Target, a DUF3617 family protein from Erythrobacteraceae: MVRERAVRLAFAAAAAFFAMSWPVAAQAPELAMLDQLDKGNWQLRLRTDGSQRSICVRTGRELIQIRHRQSGCSHFVVQDEPNEVTVQYTCRGDGYGRTTIRREGNALVQIRSQGIQGGAPFSLEGEARRTGAC

Starting nanobody, with residues numbered sequentially: QVQLVETGGGLVQPGGSLKLSCAASGSDIEKMIVGWYRQAPGKQRELVATMLSPDLTNSEDSVKGRFTISRDNAKNTVYLQMNSLKPEDTAVYYCNAFDAYSPSGNYWGQGTQVTVSS

Folding the sequences together gives this model.
């Protein structure tokens, strides 16, 4: 039941040295994959109903709220990988969604988004490709 | 194909509680968006509560803090715990399951009546 003093000293020394070797500024920004996407006009082609839609991409975050176009929604990052991100968002009074964006290139992504809008479930799945300037 | 059957409705006094159950058969609903809707006489069907995942649930303002959606995946069943019931909660309650990865994956139960009166 009694802990050894030598063990406590060893842990404290190791922790201090490790912390100084890893500066916080070396961590990648949140959703860095979206920052890598080419800016411009992108066409989203939905496999679910065959429809198409143009989106002007400036930060990559325009691809998150595909169904909900309003501002003021909260976002929660669920998955943040180099080639795939998942974001859950909530639009108070109009539902919520969960969007997965998988990068196949800086000008090509696969998008899935599902949730509730206006009290009804929605699902979309498709491909977005940069087509030119906005 | 999924079949949904609601149970647990009934007559209850104001301030009372009920727990609705929605048993699913045909396919697992674990990865589906599940929800409870209600329709009062003369009104449109309205959303009450939803669950996208165990960590993402939402209740409408009129029932927030009083109604809680949950599910038991081992029993393939969705629940609605209704507390502090009011006369305006009187409605037919419908279970919904939505499979976002299926073209025809929007399933509804036949509903269960909840009546809140003195």
């Amino acid at each position: 039941m009694v802990r050894e003093r030598a063990v406590r000293l060893a842990f404290a020394a190791a922790a201090a040295f490790f912390a100084m070797s890893w500066p916080v500024a070396a961590q990648a920004p949140e959703l860095a994959m979206l920052d890598q996407l080419d800016k411009g006009n992108w066409q989203l082609r939905l496999r679910t109903d065959g429809s198409q839609r143009s989106i002007c991409v400036r930060t990559g975050r325009e691809l998150i709220q595909i169904r909900h176009r309003q501002s003021g929604c909260s976002h929660f990052v669920v998955q943040d990988e180099p080639n795939e991100v998942t974001v859950q968002y909530t639009c108070r009074g109009d539902g919520y969604g969960r969007t997965t964006i998988r990068r196949e290139g800086n000008a090509l992504v696969q998008i899935r988004s599902q949730g509730i809008q206006g009290g009804a479930p929605f699902s979309l799945e498709g491909e977005a490709r940069r087509t030119g300037a906005c | 194909q999924v079949q949904l059957v609601e149970t647990g409705g009934g007559l209850v006094q104001p301030g009372g509680s009920l727990k609705l159950s929605c048993a699913a058969s045909g396919s697992d609903i674990e990865k589906m968006i599940v929800g409870w809707y209600r329709q009062a006489p003369g009104k449109q069907r309205e959303l009450v509560a939803t669950m996208l995942s165990p960590d993402l649930t939402n209740s409408e303002d009129s029932v927030k803090g009083r109604f809680t959606i949950s599910r038991d995946n081992a029993k393939n069943t969705v629940y609605l715990q209704m507390n502090s019931l009011k006369p305006e909660d009187t409605a037919v309650y419908y279970c919904n399951a939505f499979d976002a990865y299926s073209p025809s994956g929007n399933y509804w139960g036949q509903g269960t009546q909840v009546t809140v009166s003195s």

All structures here are computed, and each effect on binding is judged from the predicted interface, not measured.

## Trial 1: L52F, A100Q

The L52F/A100Q variant's predicted affinity appears far lower than that of the starting design, which remains the current lead. Binder Leu52 in CDR2 originally rests against target Tyr96 and Gln114, and binder Ala100 in CDR3 against target Ser123. Both replacements are larger and may crowd these contacts, but the variant cannot be placed reliably on the target, so its own contacts are unknown.

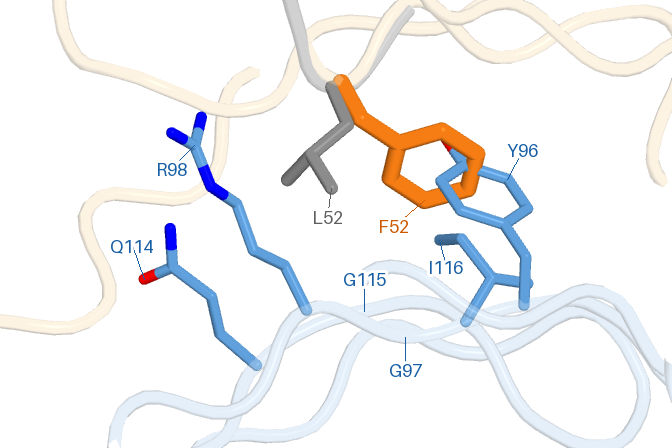
L52F overlaid on the earlier pose, with the old side chain gray, the new one orange and target residues, including Tyr96 and Gln114, blue. Throughout, dashed lines are the polar contacts of just the one model drawn; some don't hold up in repeat predictions, and the text doesn't count them.

## Trial 2: N106Q

For the N106Q variant, the interface is predicted to bind far better. Binder Asn106 in CDR3 only grazes target Pro121, whereas Gln106 packs against it. Glutamine keeps the amide and adds a methylene, which probably gives it the reach to lie along the proline ring. Elsewhere, binder Ile33 loses its contact with target Gln114. N106Q is carried forward.

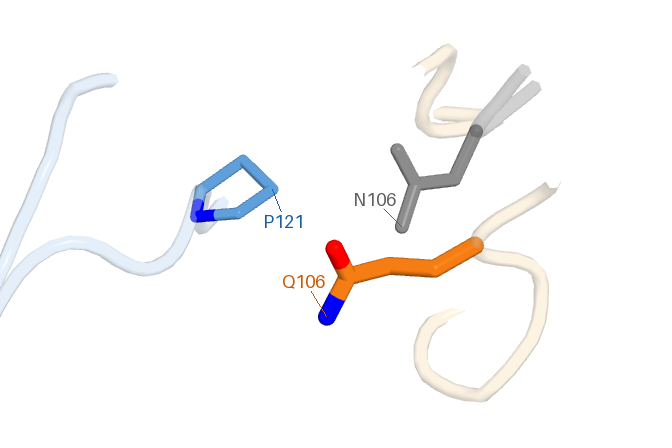
N106Q beside target Pro121.

## Trial 3: I33V, L56V, P103G

The I33V/L56V/P103G mutant is classed by prediction as strongly affinity-reducing. In the current lead, binder Ile33 in CDR1 touches target Pro121, and binder Leu56 in CDR2 lies against target Gln88, Tyr96 and Arg98. Binder Pro103 has no lasting contact. The variant has no dependable pose and is dropped. Valines may fall short of these partners, and glycine may loosen CDR3.

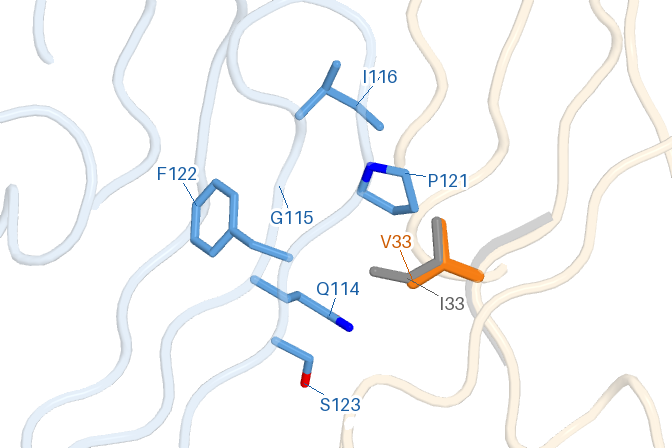
I33V on the earlier pose, near target Gln114 and Pro121.

## Trial 4: S53K, A100H

In silico, S53K with A100H should sharply lower affinity. Binder Ser53 in CDR2 just brushes target Arg98, so a lysine could bring like charges together. Histidine puts a ring where the methyl of binder Ala100 meets target Ser123. Either repulsion or crowding could explain why no convincing complex emerges, and neither change is kept.

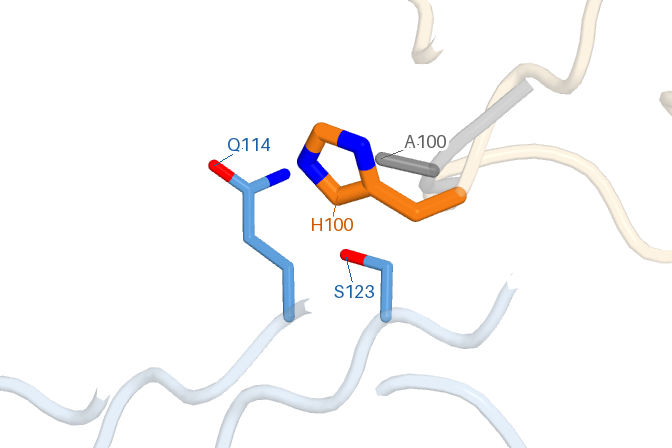
A100H on the earlier pose, with target Gln114 and Ser123.

## Trial 5: F98Q, P103Y

In a word, the prediction for F98Q with P103Y is worse, and by a wide margin. Binder Phe98 in CDR3 covers target Pro121, Phe122 and Ser123, a stretch of strand that a flexible, polar glutamine probably suits less well than a flat ring. Replacing binder Pro103, which has no steady partner, could also reshape the loop. The variant's placement is uncertain, and the current lead stands.

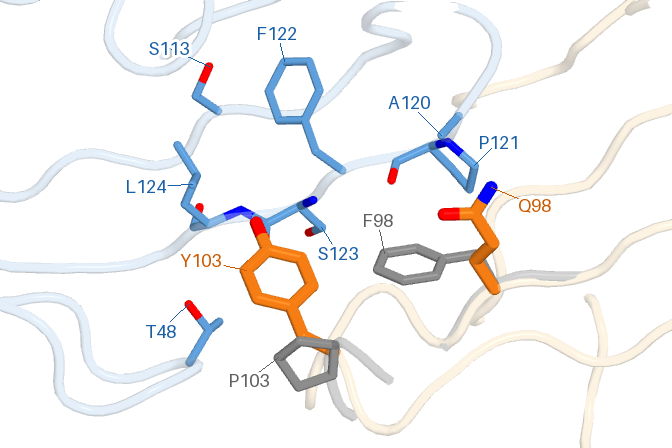
F98Q and P103Y on the earlier pose, with target Thr48, Pro121, Phe122 and Ser123.

## Trial 6: L52F

In the L52F variant, predicted recognition of the target is far poorer than in the current lead. Binder Leu52 fits against target Tyr96, Gln114 and Gly115, while Phe52 leaves the nanobody without a reliable pose. As the only change, it is sufficient to cause the loss, and it is discarded. Both side chains are hydrophobic, so the likely problem is the size and rigidity of the ring.

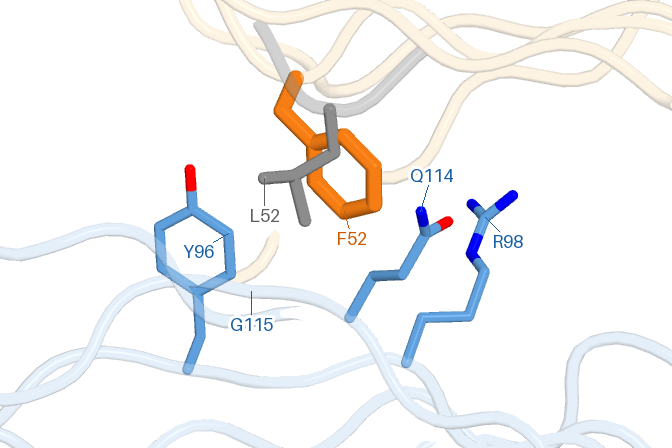
L52F with target Tyr96, Arg98, Gln114 and Gly115.

## Trial 7: L52F, F98A

Compared with the current lead, the L52F/F98A variant seems to have much lower computed affinity. Alanine removes the binder ring that covers target Pro121 through Ser123, and no trustworthy complex results. Because L52F already does this much harm alone, the trial says little about binder position 98. Neither change is retained.

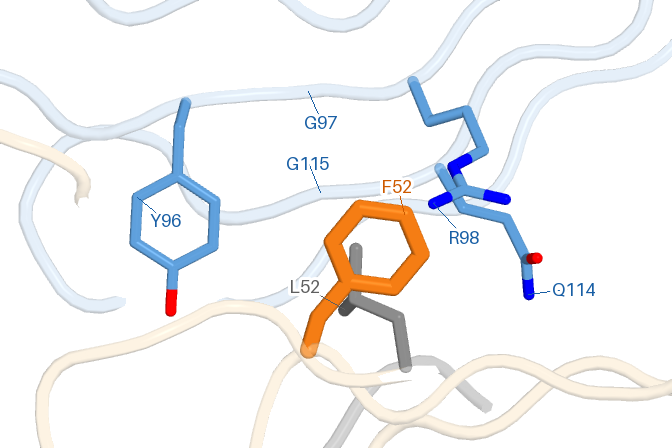
L52F among target Tyr96, Gly97, Arg98 and Gln114.

## Trial 8: L52V, N58D, F98L

For the L52V/N58D/F98L variant, the modelled interface binds far worse. Binder Leu52 and Asn58, both in CDR2, contact target Tyr96; valine shortens the former and aspartate gives the latter a charge. Leucine at binder position 98 offers no aromatic face to target Pro121 through Ser123. The new contacts cannot be established and the effects cannot be separated. The current lead is unchanged.

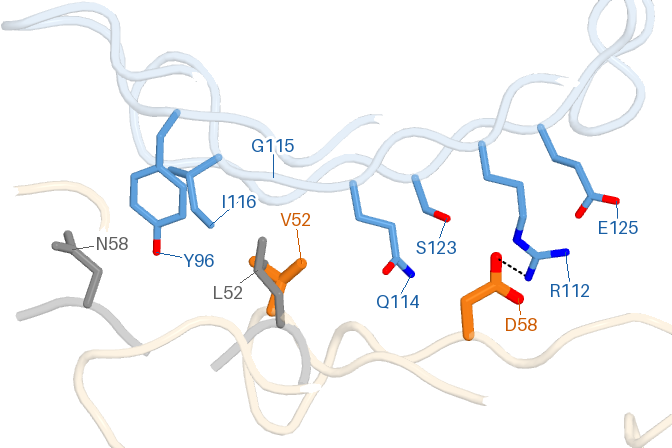
L52V and N58D with target Tyr96, Gln114 and Ile116.

## Trial 9: L52F, P103G, Q106G

Prediction classifies the L52F/P103G/Q106G mutant as severely affinity-reducing. Q106G removes the binder side chain lying along target Pro121, and together the glycines may make CDR3 too mobile. L52F could account for the unresolved pose by itself, however, so their cost is unknown. The variant is set aside.

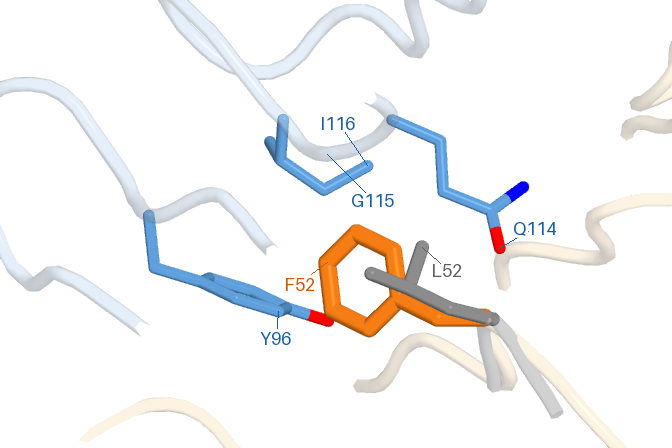
L52F on the earlier pose, beside target Tyr96, Gln114, Gly115 and Ile116.

## Trial 10: L56F, N58Y

In silico, L56F with N58Y should raise affinity. Binder Asn58 touches only target Tyr96, but Tyr58 also packs against target Thr90 and Gly95 and hydrogen-bonds to the backbone of Gly93 and Gly95. Binder Phe56 keeps the leucine's contacts with target Gln88 and Tyr96, though not with Arg98. Broad rings plausibly cover this strand surface better, although neither change can be credited alone.

Elsewhere, binder Ile33 moves from target Pro121 to Gly115, and binder Leu47 and Thr50 gain packing with target Gly119 and Tyr96, respectively. Binder Leu52 loses target Gly115, and binder Asp55 loses its salt bridge to target Arg98. Both changes join N106Q in the current lead.

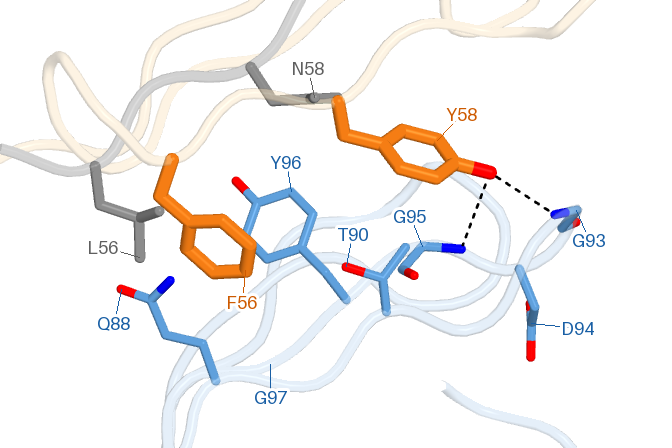
L56F and N58Y with target Gln88, Thr90, Gly93, Gly95 and Tyr96.

## Trial 11: L52I, S53A, F98Y

Summed up in a word, the prediction for L52I/S53A/F98Y is better. Binder Ile52 keeps the leucine's contacts with target Tyr96 and Gln114 and trades Arg98 for Gly115. Binder Ala53 gives up the serine's hydrogen bond to target Arg98 and finds no regular partner. Binder Tyr98 covers target Pro121 through Ser123, as phenylalanine does.

The pose also shifts. Binder Ile33 returns from target Gly115 to Pro121, binder Leu47 moves from target Gly119 to Ile116, and binder Asp55 gains a backbone hydrogen bond with target Arg98. Binder Thr50 loses its hydrogen bond to target Tyr96. The gain may come from this overall reseating, since no individual contact clearly explains it. All three changes are carried forward.

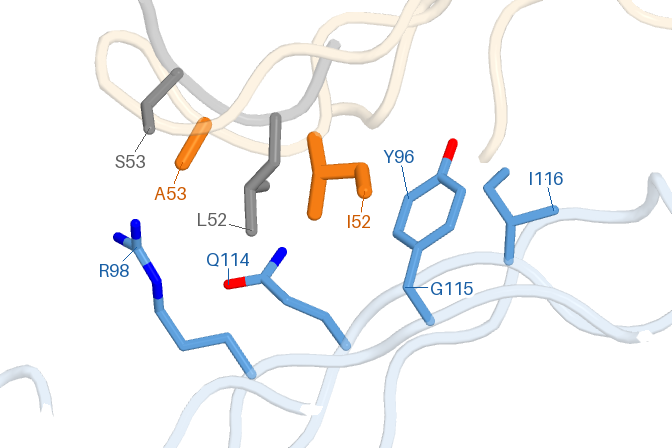
L52I and S53A with target Tyr96, Arg98, Gln114 and Gly115.

## Trial 12: I52W, D55Y, A100H

In the I52W/D55Y/A100H variant, recognition is expected to be much poorer than in the current lead. D55Y removes the CDR2 carboxylate that now forms a salt bridge with target Arg98. Tryptophan is even larger than the phenylalanine disfavored at binder position 52, and histidine may crowd target Thr48 and Ser123, which binder Ala100 touches. No clear binding arrangement emerges, and the changes are dropped.

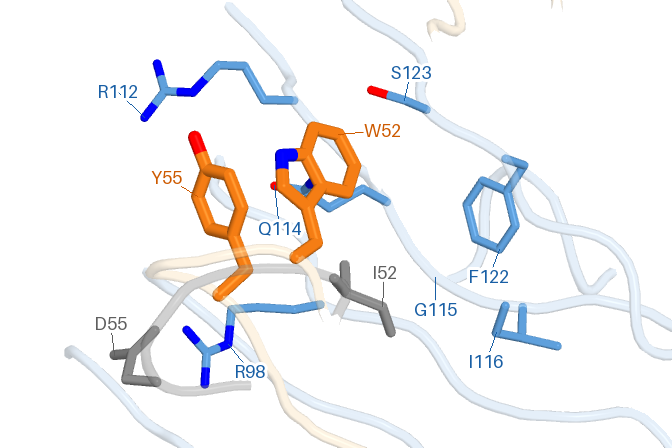
I52W and D55Y on the earlier pose, with target Arg98, Gln114 and Gly115.

## Trial 13: I33L, F56Y, A100H

The I33L/F56Y/A100H variant's modelled affinity appears far below that of the current lead. Leucine alters the branching of the binder side chain against target Pro121, and tyrosine adds a hydroxyl to the binder ring lying on target Gln88, Tyr96, Gly97 and Arg98. A100H again accompanies an unreliable pose, which makes it a suspect without isolating it. None is kept.

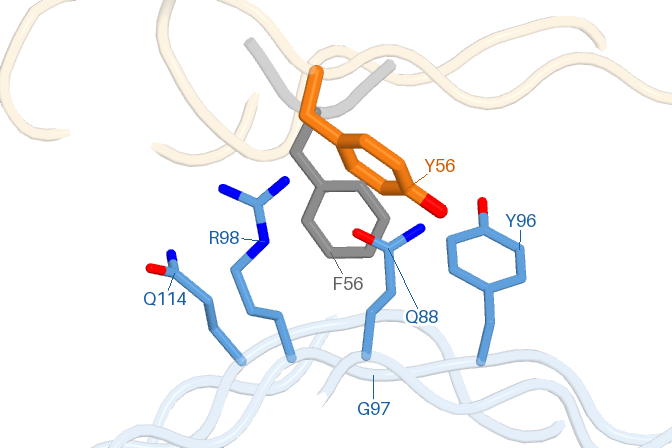
F56Y on the earlier pose, with target Gln88, Tyr96, Gly97 and Arg98.

## Trial 14: Y58F

For the Y58F variant, the interface is predicted to bind about the same. In the current lead's shifted pose, binder Tyr58 packs only against target Tyr96, and Phe58 does likewise. The ring therefore seems to supply the useful contact, with the hydroxyl adding little in this arrangement. Binder Tyr58 stays.

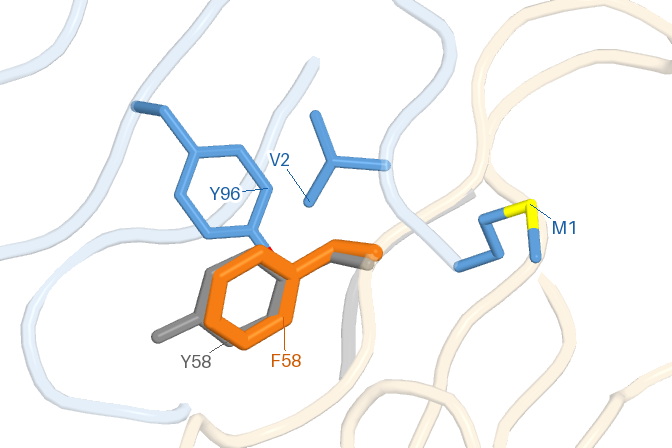
Y58F with target Tyr96, Met1 and Val2.

## Trial 15: D55S, F56A

The computed classification of the D55S/F56A mutant is strongly affinity-reducing. Serine cannot replace the salt bridge from binder Asp55 to target Arg98, and alanine lacks the surface that binder Phe56 spreads over target Gln88 and Tyr96 through Arg98. Either loss could unseat CDR2. The variant has no settled position on the target and is not adopted.

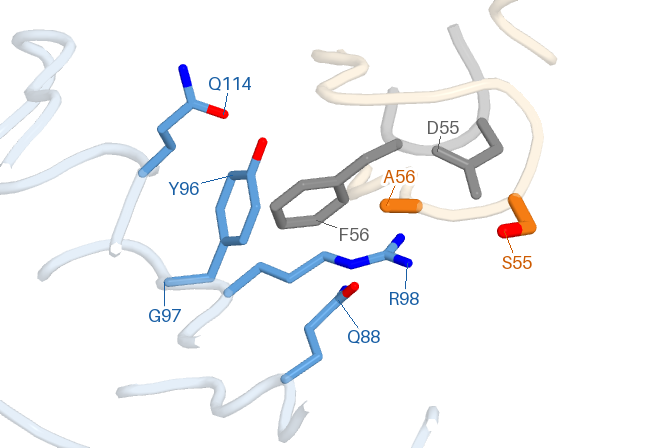
F56A and D55S with target Gln88, Tyr96 and Arg98.

## Trial 16: I33L, D55E, F56V

In silico, I33L/D55E/F56V should greatly lower affinity. Glutamate keeps the charge of binder Asp55, but its length may misalign it with target Arg98. Valine removes the ring beside target Tyr96, and leucine may fit target Pro121 differently. With no credible complex to inspect, the cause remains open, and the current lead holds.

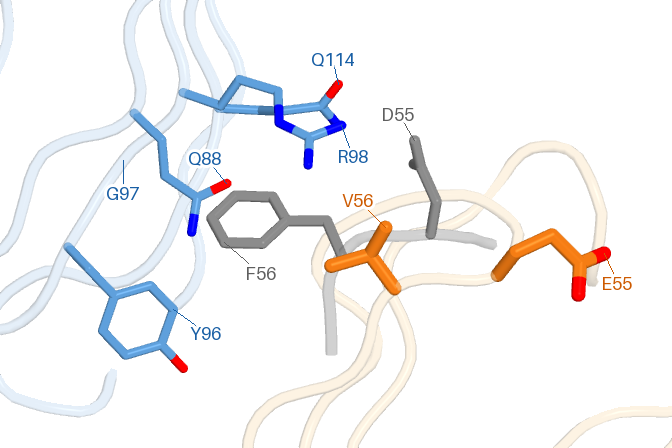
F56V and D55E on the earlier pose, near target Gln88, Tyr96 and Arg98.

## Trial 17: F56S, Y101L

Put briefly, F56S with Y101L is predicted to be far worse. Binder Tyr101 in CDR3 leans on target Thr48 and hydrogen-bonds to target Glu125, a bond that a leucine side chain cannot make. Serine probably forfeits most of the packing of binder Phe56. Both loops may lose their hold, though the variant's pose is too uncertain to tell. The changes are discarded.

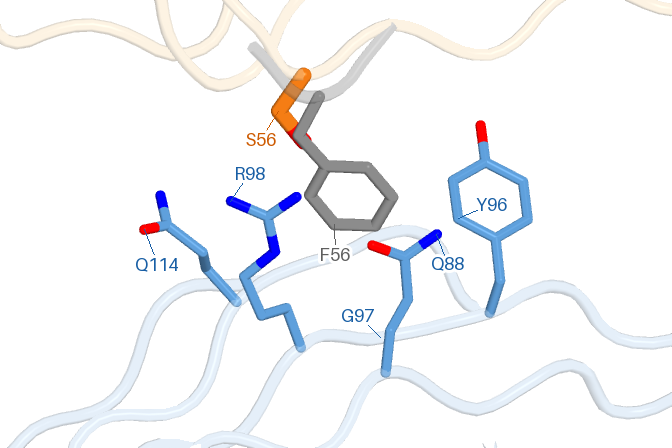
F56S on the earlier pose, beside target Gln88, Tyr96 and Arg98.

## Trial 18: I33Y, I52T

In the I33Y/I52T variant, computed recognition is far poorer than in the current lead. Tyrosine may be too bulky where binder Ile33 meets target Pro121. Threonine is branched like binder Ile52 but offers less nonpolar surface to target Tyr96, Gln114 and Gly115. The variant cannot be positioned with confidence, and neither change is taken up.

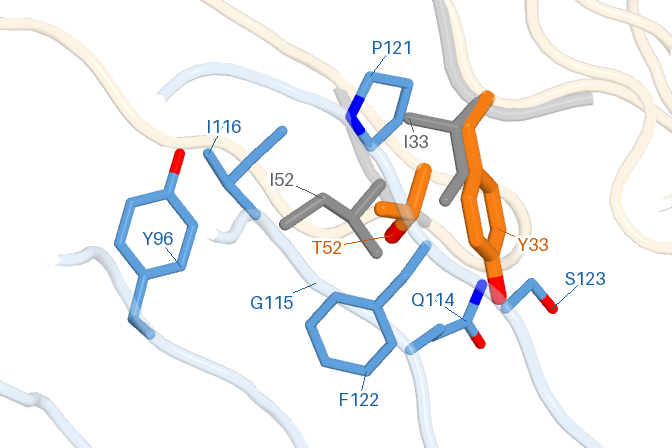
I33Y and I52T on the earlier pose, with target Tyr96, Gln114, Gly115 and Pro121.

## The resulting design

The best design overall carries L52I, S53A, L56F, N58Y, F98Y and N106Q. It has a confidently modelled interface and is predicted to bind far better than the starting nanobody.

Final sequence: QVQLVETGGGLVQPGGSLKLSCAASGSDIEKMIVGWYRQAPGKQRELVATMIAPDFTYSEDSVKGRFTISRDNAKNTVYLQMNSLKPEDTAVYYCNAYDAYSPSGQYWGQGTQVTVSS

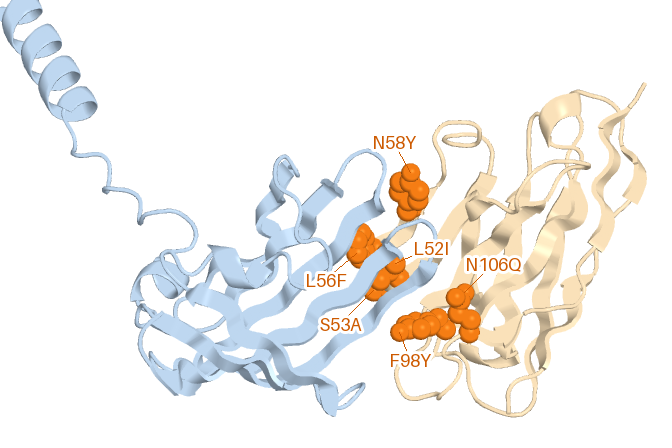
The whole final complex, with the target pale blue, the binder pale orange and side chains that differ from the start as orange spheres.

## What this target wants

The predictions favor a CDR2 that covers the target strand around Tyr96 and Arg98. Binder position 52 suits a medium aliphatic side chain, isoleucine or leucine. Rings at binder positions 56 and 58 are favored as a pair, with phenylalanine at 56 and either tyrosine or phenylalanine at 58. Binder Asp55 supplies the negative charge for target Arg98.

In CDR3, they favor an aromatic ring at binder position 98 over target Pro121 through Ser123, and glutamine at binder position 106 to reach target Pro121, the only gain traced to a single change. The small binder Ala100 fits against target Thr48 and Ser123, while binder Tyr101 hydrogen-bonds to target Glu125. In support, binder Ile33 meets target Pro121, binder Leu47 and Thr50 meet target Ile116, and binder Tyr37 hydrogen-bonds to the backbone of target Gly119.

The clearest thing to avoid is phenylalanine at binder position 52. The predictions also disfavor binders that enlarge Ala100, lose the ring at 56 or 98, or replace Ile33, Asp55, Tyr101 or Pro103, although those cautions rest only on changes made in combination.